Antibody variants against a KTSC domain-containing protein

The target is a KTSC domain-containing protein: MAAAKEKKLIVELVPNSGTLYSIRYEGGGQVPEFLKGEYTSYAEANRRITQYLTTEKRGAKNAKTTG

The starting antibody Fv, with heavy (HC) and light (LC) chains each numbered sequentially: VH: QVQLVQSGAEVKKPGSSVKVSCKASGGSFSDYLIHWVRQAPGQGLEWMGGIRPIGGGTDYNQRFKGRVTITADESTSTAYMELSSLRSEDTAVYYCARDAHPRRVTYEFAYWGQGTLVTVSS VL: DIVMTQTPLSLSVTPGQPASISCRSSQSQDLNPGNNLLHWYLQKPGQSPQLLIYFASNRASGVPDRFSGSGSGTDFTLKISRVEAEDVGVYYCMQVFEKPLTFGQGTKLEIK

Here is the predicted structure of the unmutated complex.
Amino acid sequence: MAAAKEKKLIVELVPNSGTLYSIRYEGGGQVPEFLKGEYTSYAEANRRITQYLTTEKRGAKNAKTTG
Amino acid sequence: QVQLVQSGAEVKKPGSSVKVSCKASGGSFSDYLIHWVRQAPGQGLEWMGGIRPIGGGTDYNQRFKGRVTITADESTSTAYMELSSLRSEDTAVYYCARDAHPRRVTYEFAYWGQGTLVTVSS
Amino acid sequence: DIVMTQTPLSLSVTPGQPASISCRSSQSQDLNPGNNLLHWYLQKPGQSPQLLIYFASNRASGVPDRFSGSGSGTDFTLKISRVEAEDVGVYYCMQVFEKPLTFGQGTKLEIK
Repeated sequence: MAAAKEKKLIVELVPNSGTLYSIRYEGGGQVPEFLKGEYTSYAEANRRITQYLTTEKRGAKNAKTTG
Repeated sequence: QVQLVQSGAEVKKPGSSVKVSCKASGGSFSDYLIHWVRQAPGQGLEWMGGIRPIGGGTDYNQRFKGRVTITADESTSTAYMELSSLRSEDTAVYYCARDAHPRRVTYEFAYWGQGTLVTVSS
Repeated sequence: DIVMTQTPLSLSVTPGQPASISCRSSQSQDLNPGNNLLHWYLQKPGQSPQLLIYFASNRASGVPDRFSGSGSGTDFTLKISRVEAEDVGVYYCMQVFEKPLTFGQGTKLEIK
């Protein structure tokens, strides 16, 4: 079994809104609570993704150092 | 075989307005972002803004917001870009482009219209 | 606004030889790790632009495998392994992290 690439976080337009954005996984599934909700700008949604991914890396780095 | 067909070339005087149309065929229209990109002679590409036809949500490059209006008509699968208060530096080829995916915001401009030359001269 | 800087602005290549085009972002950080929110377009003489590469490294439908894209952070590269006559035109990168969406100034490729 090949190791899957990380699921990609993508930005979608909220149905019937035209101006609100949401974050989801490219292949579907529930996003982490930190990423749930509707965003009023595309840039804010991308920054939210960046915050999540940066915190995830810090968490993984800390776990490695506690061994 | 998605196709975007734009209205024909126009010659305009300074201070007037132009409205360019972009008719989509060969696929769905309403749920895809339609963008407008211009190219002055011998110059690069400049994103002007876009629209999601369903819901009518628009997004504009700030540099054009006061002069550009983007609209869409779902019943005819046609997007429009209107630029007002024309100046000679607005002489350019104006392209419409469609995003690759419905709803997903990737800004992959997968399909382009043929371009519309707008010439602004006295 | 994010400024995308392409180098070189022009290049002349002997058919069959490789070509390399660079695109650098004024944004100093990879703003969406793993996604590389950058696309490449080719505008052949007298034609509309066409999507070539999306998300830095994925070839669009119908694009030959002699085209490849790479890069991360602020620096991205488009390579053509063996230039053919049909590759003549102007290549543009475009960042899609934030609005306004911005293109590089273009790189004109000519056959020597």

All structures and binding outcomes here are computed predictions, not measurements.

Does HC R52Y/V105M with LC F97Q damage the starting design's interface with the target?

Prediction: Yes, binding likely suffers. Neither this design nor the starting one can be placed reliably on the target, so contacts cannot explain the difference. The starting design stays.

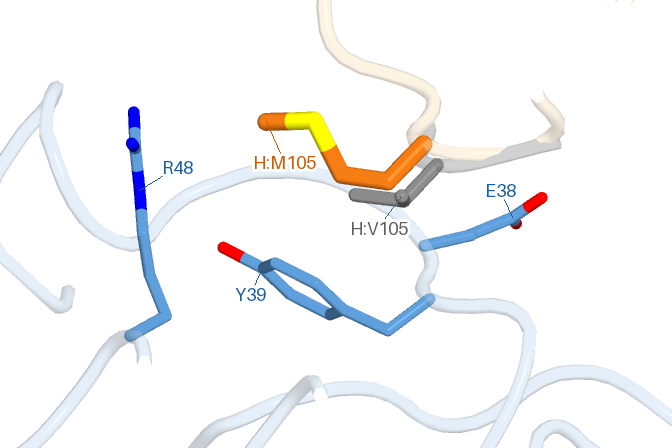
HC V105M near target E38, Y39 and R48, with the old binder laid onto the new pose (old side chain gray, new one orange, target residues blue). Each close-up shows one of several predicted models, with close polar atoms joined by dashes; only those that persist from model to model count as bonds in the text.

Is HC R52E with LC G34E favourable or unfavourable for binding?

Prediction: Unfavourable. Both mutations add negative charge to the binding loops, but with no dependable pose, neither can be tied to a particular contact. The starting design remains the best so far.

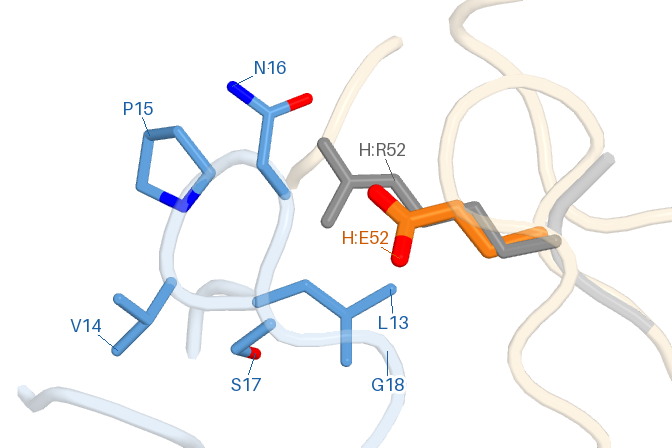
HC R52E beside target L13 through G18.

What does LC D30L/K99F do to the interaction?

Prediction: It tightens it greatly, and the antibody now adopts a well-defined pose. LC F99 in CDR-L3 rests against target Y42, while LC L30 in CDR-L1 grazes target T50. Hydrophobic side chains may suit this helical face better than the original charges, though their separate shares are unknown. This becomes the best design so far.

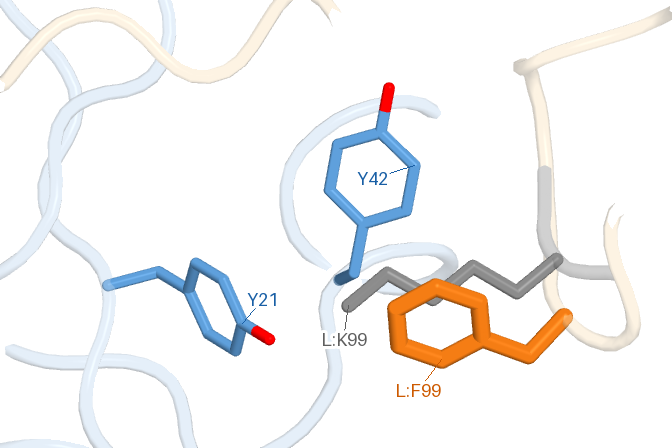
LC K99F with target Y21 and Y42.

Were the binder to carry HC R52L/R103Y/Y107L, how would it fare against the best design so far?

Prediction: Likely far worse, with no reliable pose. Beforehand, HC R52 in CDR-H2 lies against target L13 and G18 and hydrogen-bonds to the backbone of target V14 and S17. In CDR-H3, HC R103 pairs backbones with target L13, and HC Y107 meets target Y42. Leucine cannot make arginine's side-chain hydrogen bonds, which is one possible cause among several.

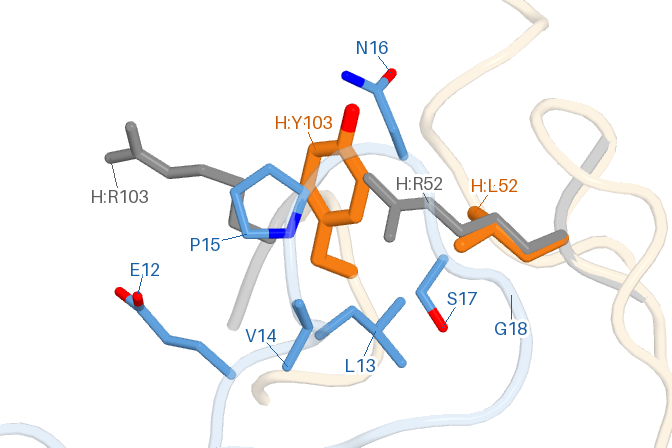
HC R52L/R103Y laid onto the earlier pose, beside target E12 through G18.

If HC I54Q with LC L30D were adopted, would it be worth keeping?

Prediction: No, binding declines. Glutamine at HC 54 skims target N16 and G18 just as isoleucine does, but aspartate at LC 30 gives up the light contact with target T50. LC F97 also leaves that threonine, and HC R52 loses its bond to target S17. These peripheral positions may help seat their neighbours.

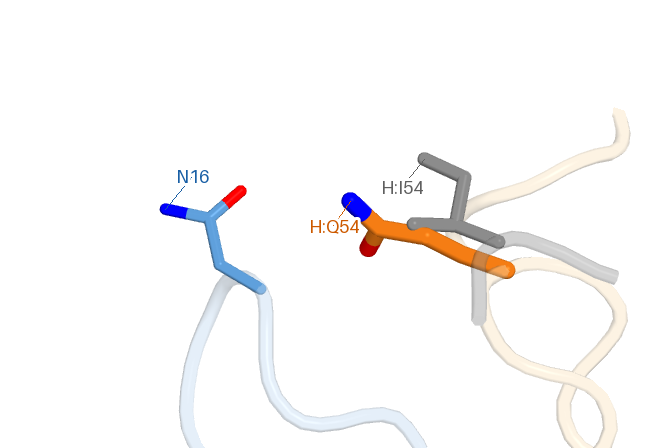
HC I54Q near target N16.

Is LC F99L bad news for binding?

Prediction: No, it is about neutral. Leucine only brushes target Y42, and HC R52 loses its bond to target S17 and its packing against target G18, at little apparent cost. An aromatic ring seems optional here, but with no gain from the change, LC F99 stays.

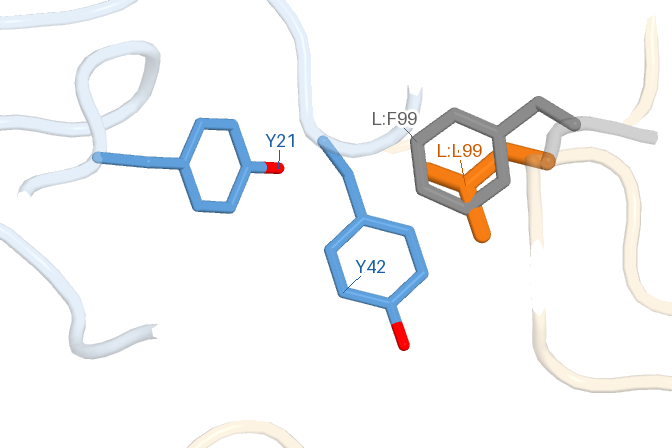
LC F99L with target Y21 and Y42.

Does HC G57Y with LC L30D/E98Q damage the interface?

Prediction: Yes, binding likely suffers badly, and the pose becomes uncertain. HC G57 sits close to target G18 and T19, where a tyrosine may not fit. LC E98 contacts target A43 and forms a salt bridge with target R47, which neutral glutamine cannot retain. Losing LC L30 beside target T50 may add to the cost.

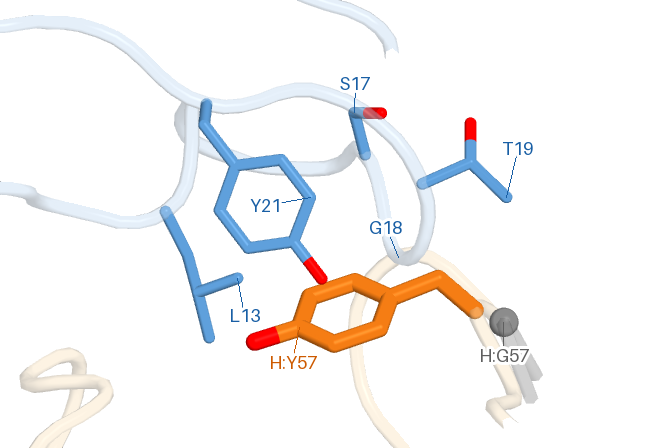
HC G57Y laid onto the earlier pose, with target L13, S17, G18, T19 and Y21.

Is HC Y107R favourable or unfavourable for binding?

Prediction: Strongly unfavourable. The original tyrosine leans on target Y42, and this mutation alone leaves the antibody without a settled pose. A flexible, charged side chain is probably a poor substitute for a ring at this aromatic contact.

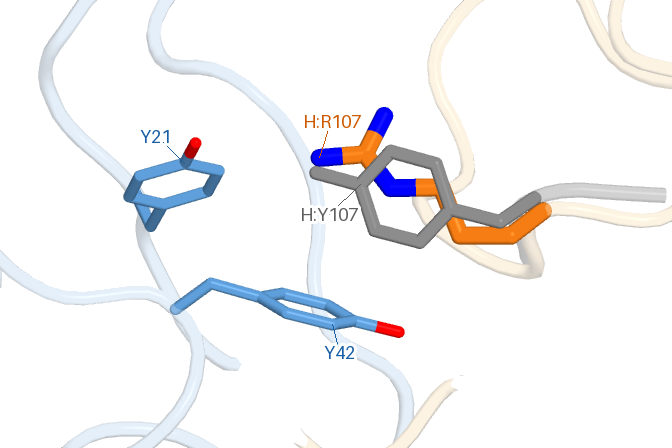
HC Y107R with target Y21 and Y42.

What does HC Y107T with LC L30I do to the interaction?

Prediction: It loosens it greatly, and no clear pose remains. Threonine is probably too short to replace the ring against target Y42. The LC mutation near target T50 is chemically milder, but a contribution from it cannot be excluded.

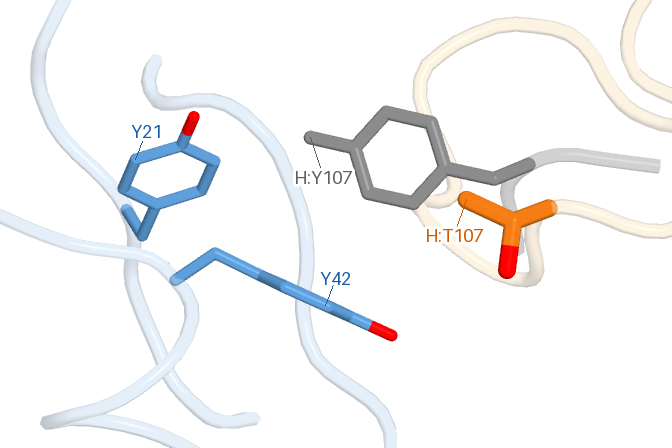
HC Y107T with target Y21 and Y42.

Were the binder to carry HC T58S/V105Y, how would it fare?

Prediction: Likely far worse than the best design so far, with its placement uncertain. HC T58 has no lasting target contact. HC V105 in CDR-H3, however, pairs backbones with target V11 and nestles among target V11, E12, L13, Y21 and Y42. Tyrosine plausibly overfills that space and disturbs the pairing with the strand.

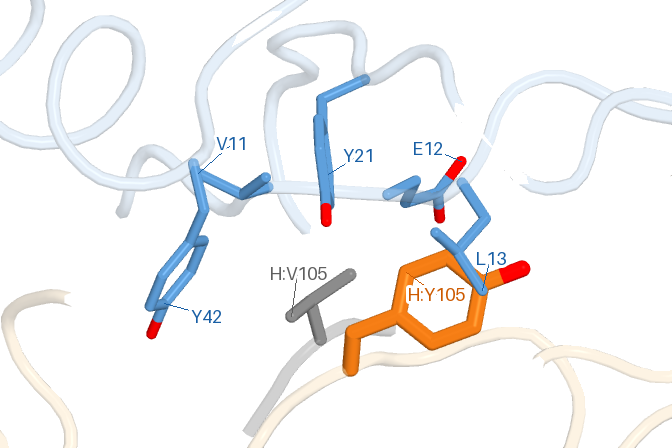
HC V105Y laid onto the earlier pose, among target V11, E12, L13, Y21 and Y42.

If HC G55R/Y107F with LC G34D were adopted, would it be worth keeping?

Prediction: Yes, binding improves. Where glycine only grazes target G18, HC R55 lies along target N16 and S17 and hydrogen-bonds to the N16 backbone. HC F107 still meets target Y42, suggesting that the tyrosine hydroxyl is dispensable. LC 34 has no stable target contact before or after, and LC F97 slips off target T50. All three mutations enter the best design so far.

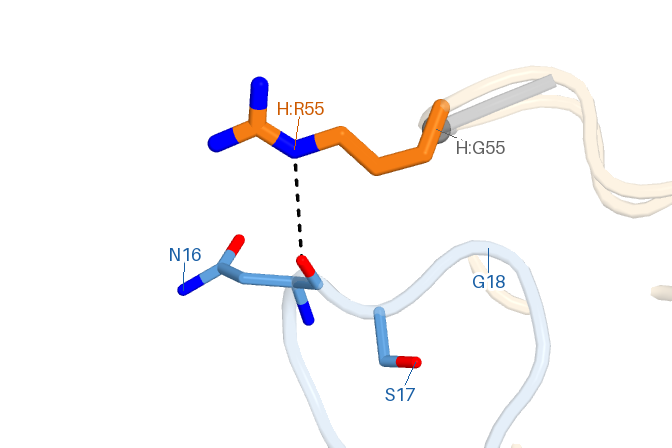
HC G55R with target N16, S17 and G18.

Is LC L31V bad news for binding?

Prediction: Yes, binding suffers greatly. Like leucine, valine at this CDR-L1 position contacts target N46 and I49, and the LC L30 backbone even gains a hydrogen bond to target T50. The contacts do not explain the drop, though the shorter side chain may fit the helix less snugly.

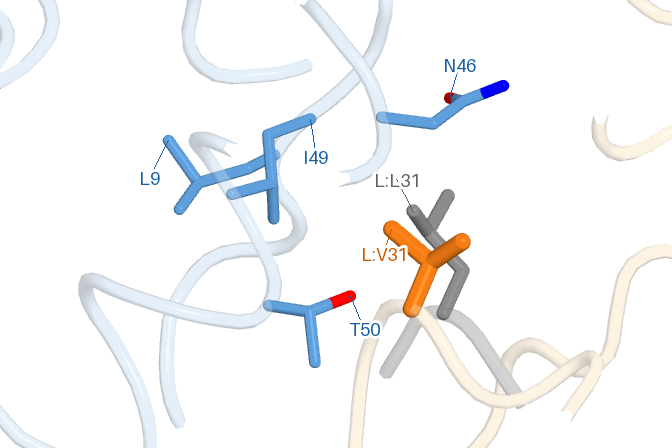
LC L31V with target L9, N46, I49 and T50.

Does LC D34G damage the interface?

Prediction: No, it likely benefits binding. Neither residue holds a contact with the target, but with glycine restored, LC N32 settles against target K8 and LC F97 regains target T50. The effect looks indirect, perhaps because glycine lets CDR-L1 take a better shape. The reversion is carried into the best design so far.

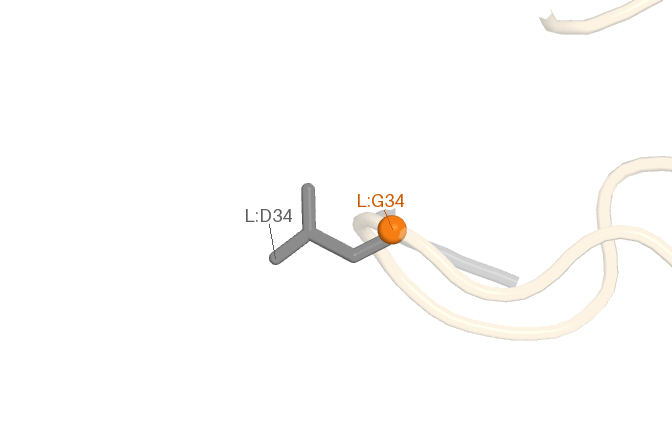
LC D34G, with no target residue close enough to be drawn.

Is HC R103I/V105F favourable or unfavourable for binding?

Prediction: Strongly unfavourable, and the pose is no longer dependable. The original residues hydrogen-bond through their backbones to target L13 and V11. Both replacements could make such bonds in principle, so side-chain fit is the likelier problem, perhaps another oversized ring at HC 105.

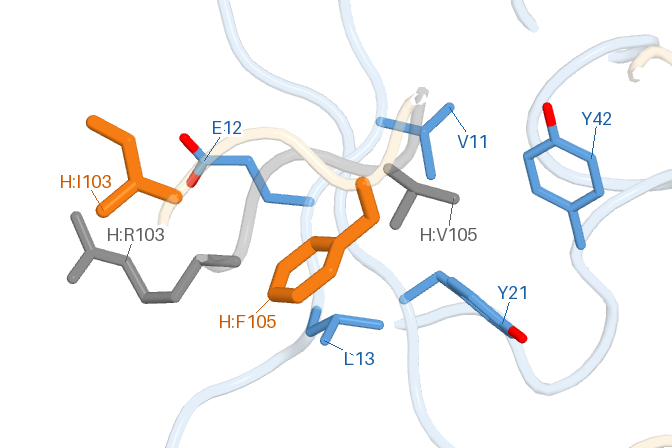
HC R103I/V105F laid onto the earlier pose, with target V11, E12, L13, Y21 and Y42.

What does HC R52Q/R104W/V105F do to the interaction?

Prediction: It loosens it sharply, leaving the placement unresolved. In the best design so far, HC R52 hydrogen-bonds to the backbone of target S17, G18 and L20, while HC R104 lies against target I10 and forms a salt bridge with target E26. Glutamine has less reach, tryptophan lacks the charge, and phenylalanine may crowd the valine's site, so any of them could be responsible.

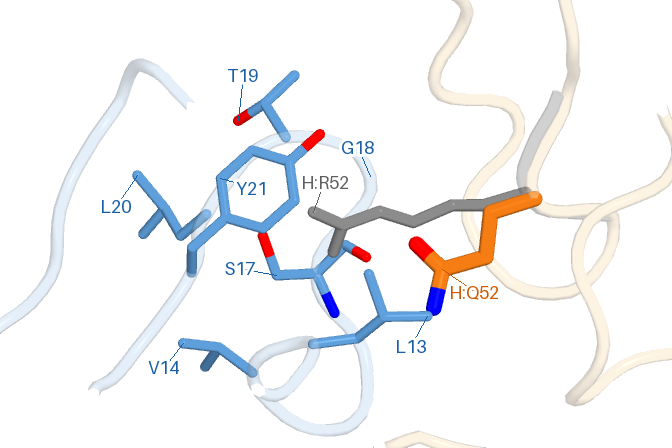
HC R52Q laid onto the earlier pose, with target L13, V14 and S17 through Y21.

Were the binder to carry HC R55N/V105P with LC F99M, how would it fare?

Prediction: Likely far worse than the best design so far. Proline has no backbone NH to donate, and HC P105 loses the hydrogen bond to target V11 along with the contact with target L13. HC N55 bonds to the backbone of target S17 but gives up target N16, and HC R52 loses much of its hold on that loop. LC M99 still reaches target Y42, so suspicion falls mainly on the HC mutations.

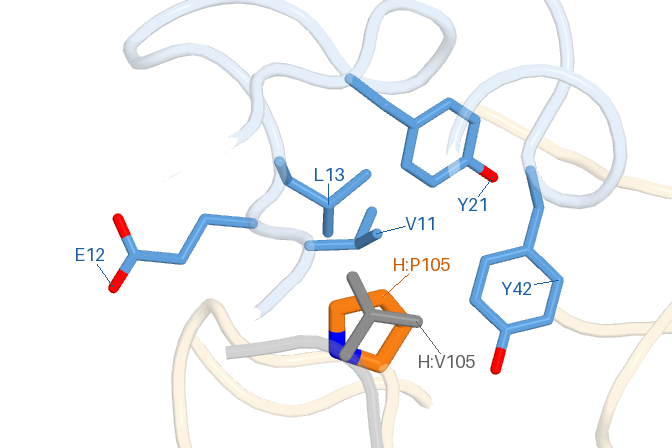
HC V105P with target V11, E12, L13, Y21 and Y42.

If LC L31W were adopted, would it be worth keeping?

Prediction: No, binding declines steeply. Tryptophan leaves leucine's place against target N46 and I49 and merely brushes target T50. LC N35 gains a bond to the backbone of target L9 and LC F97 meets target R47, but LC N32 loses target K8, and HC R52 loses target T19 and L20. The large ring seems to shift the whole interface. With valine also faring poorly, this site appears selective for size and shape.

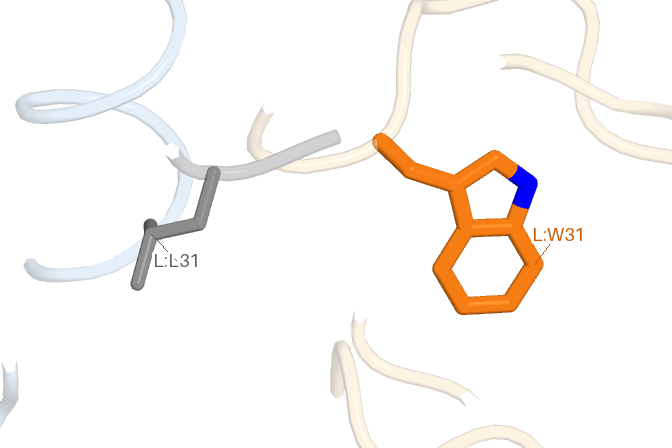
LC L31W, with the old binder laid onto the new pose and no target residue close enough to be drawn.

The best design overall carries HC G55R/Y107F and LC D30L/K99F, and is predicted to bind far better than the start: VH: QVQLVQSGAEVKKPGSSVKVSCKASGGSFSDYLIHWVRQAPGQGLEWMGGIRPIRGGTDYNQRFKGRVTITADESTSTAYMELSSLRSEDTAVYYCARDAHPRRVTFEFAYWGQGTLVTVSS VL: DIVMTQTPLSLSVTPGQPASISCRSSQSQLLNPGNNLLHWYLQKPGQSPQLLIYFASNRASGVPDRFSGSGSGTDFTLKISRVEAEDVGVYYCMQVFEFPLTFGQGTKLEIK

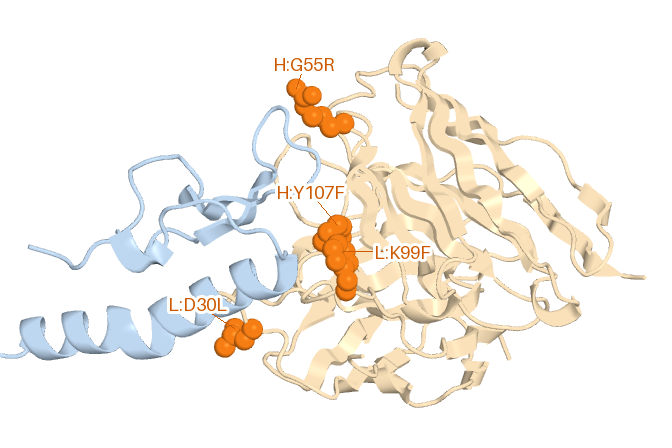
The whole complex, with the target pale blue, the binder pale orange and side chains that differ from the start as orange spheres.

The predictions favour a binder that engages the target's strand, loop and helix together. Along the strand, they favour a compact valine at HC 105, backbone pairing through HC 103 and 105, and arginine at HC 104 opposite target E26. At the loop, arginines at HC 52 and 55 reach the target's backbone. These preferences are inferred from contacts and combined mutations.

On the helix, the predictions favour an aromatic ring at HC 107 and phenylalanine or leucine at LC 99 near target Y42, leucines at LC 30 and especially LC 31, and glutamate at LC 98 opposite target R47. Glycine is preferred at LC 34. Single mutations argue against arginine at HC 107, valine or tryptophan at LC 31, and aspartate at LC 34. Combined mutations also suggest avoiding aromatic residues or proline at HC 105, aspartate at LC 30, and replacement of HC R52.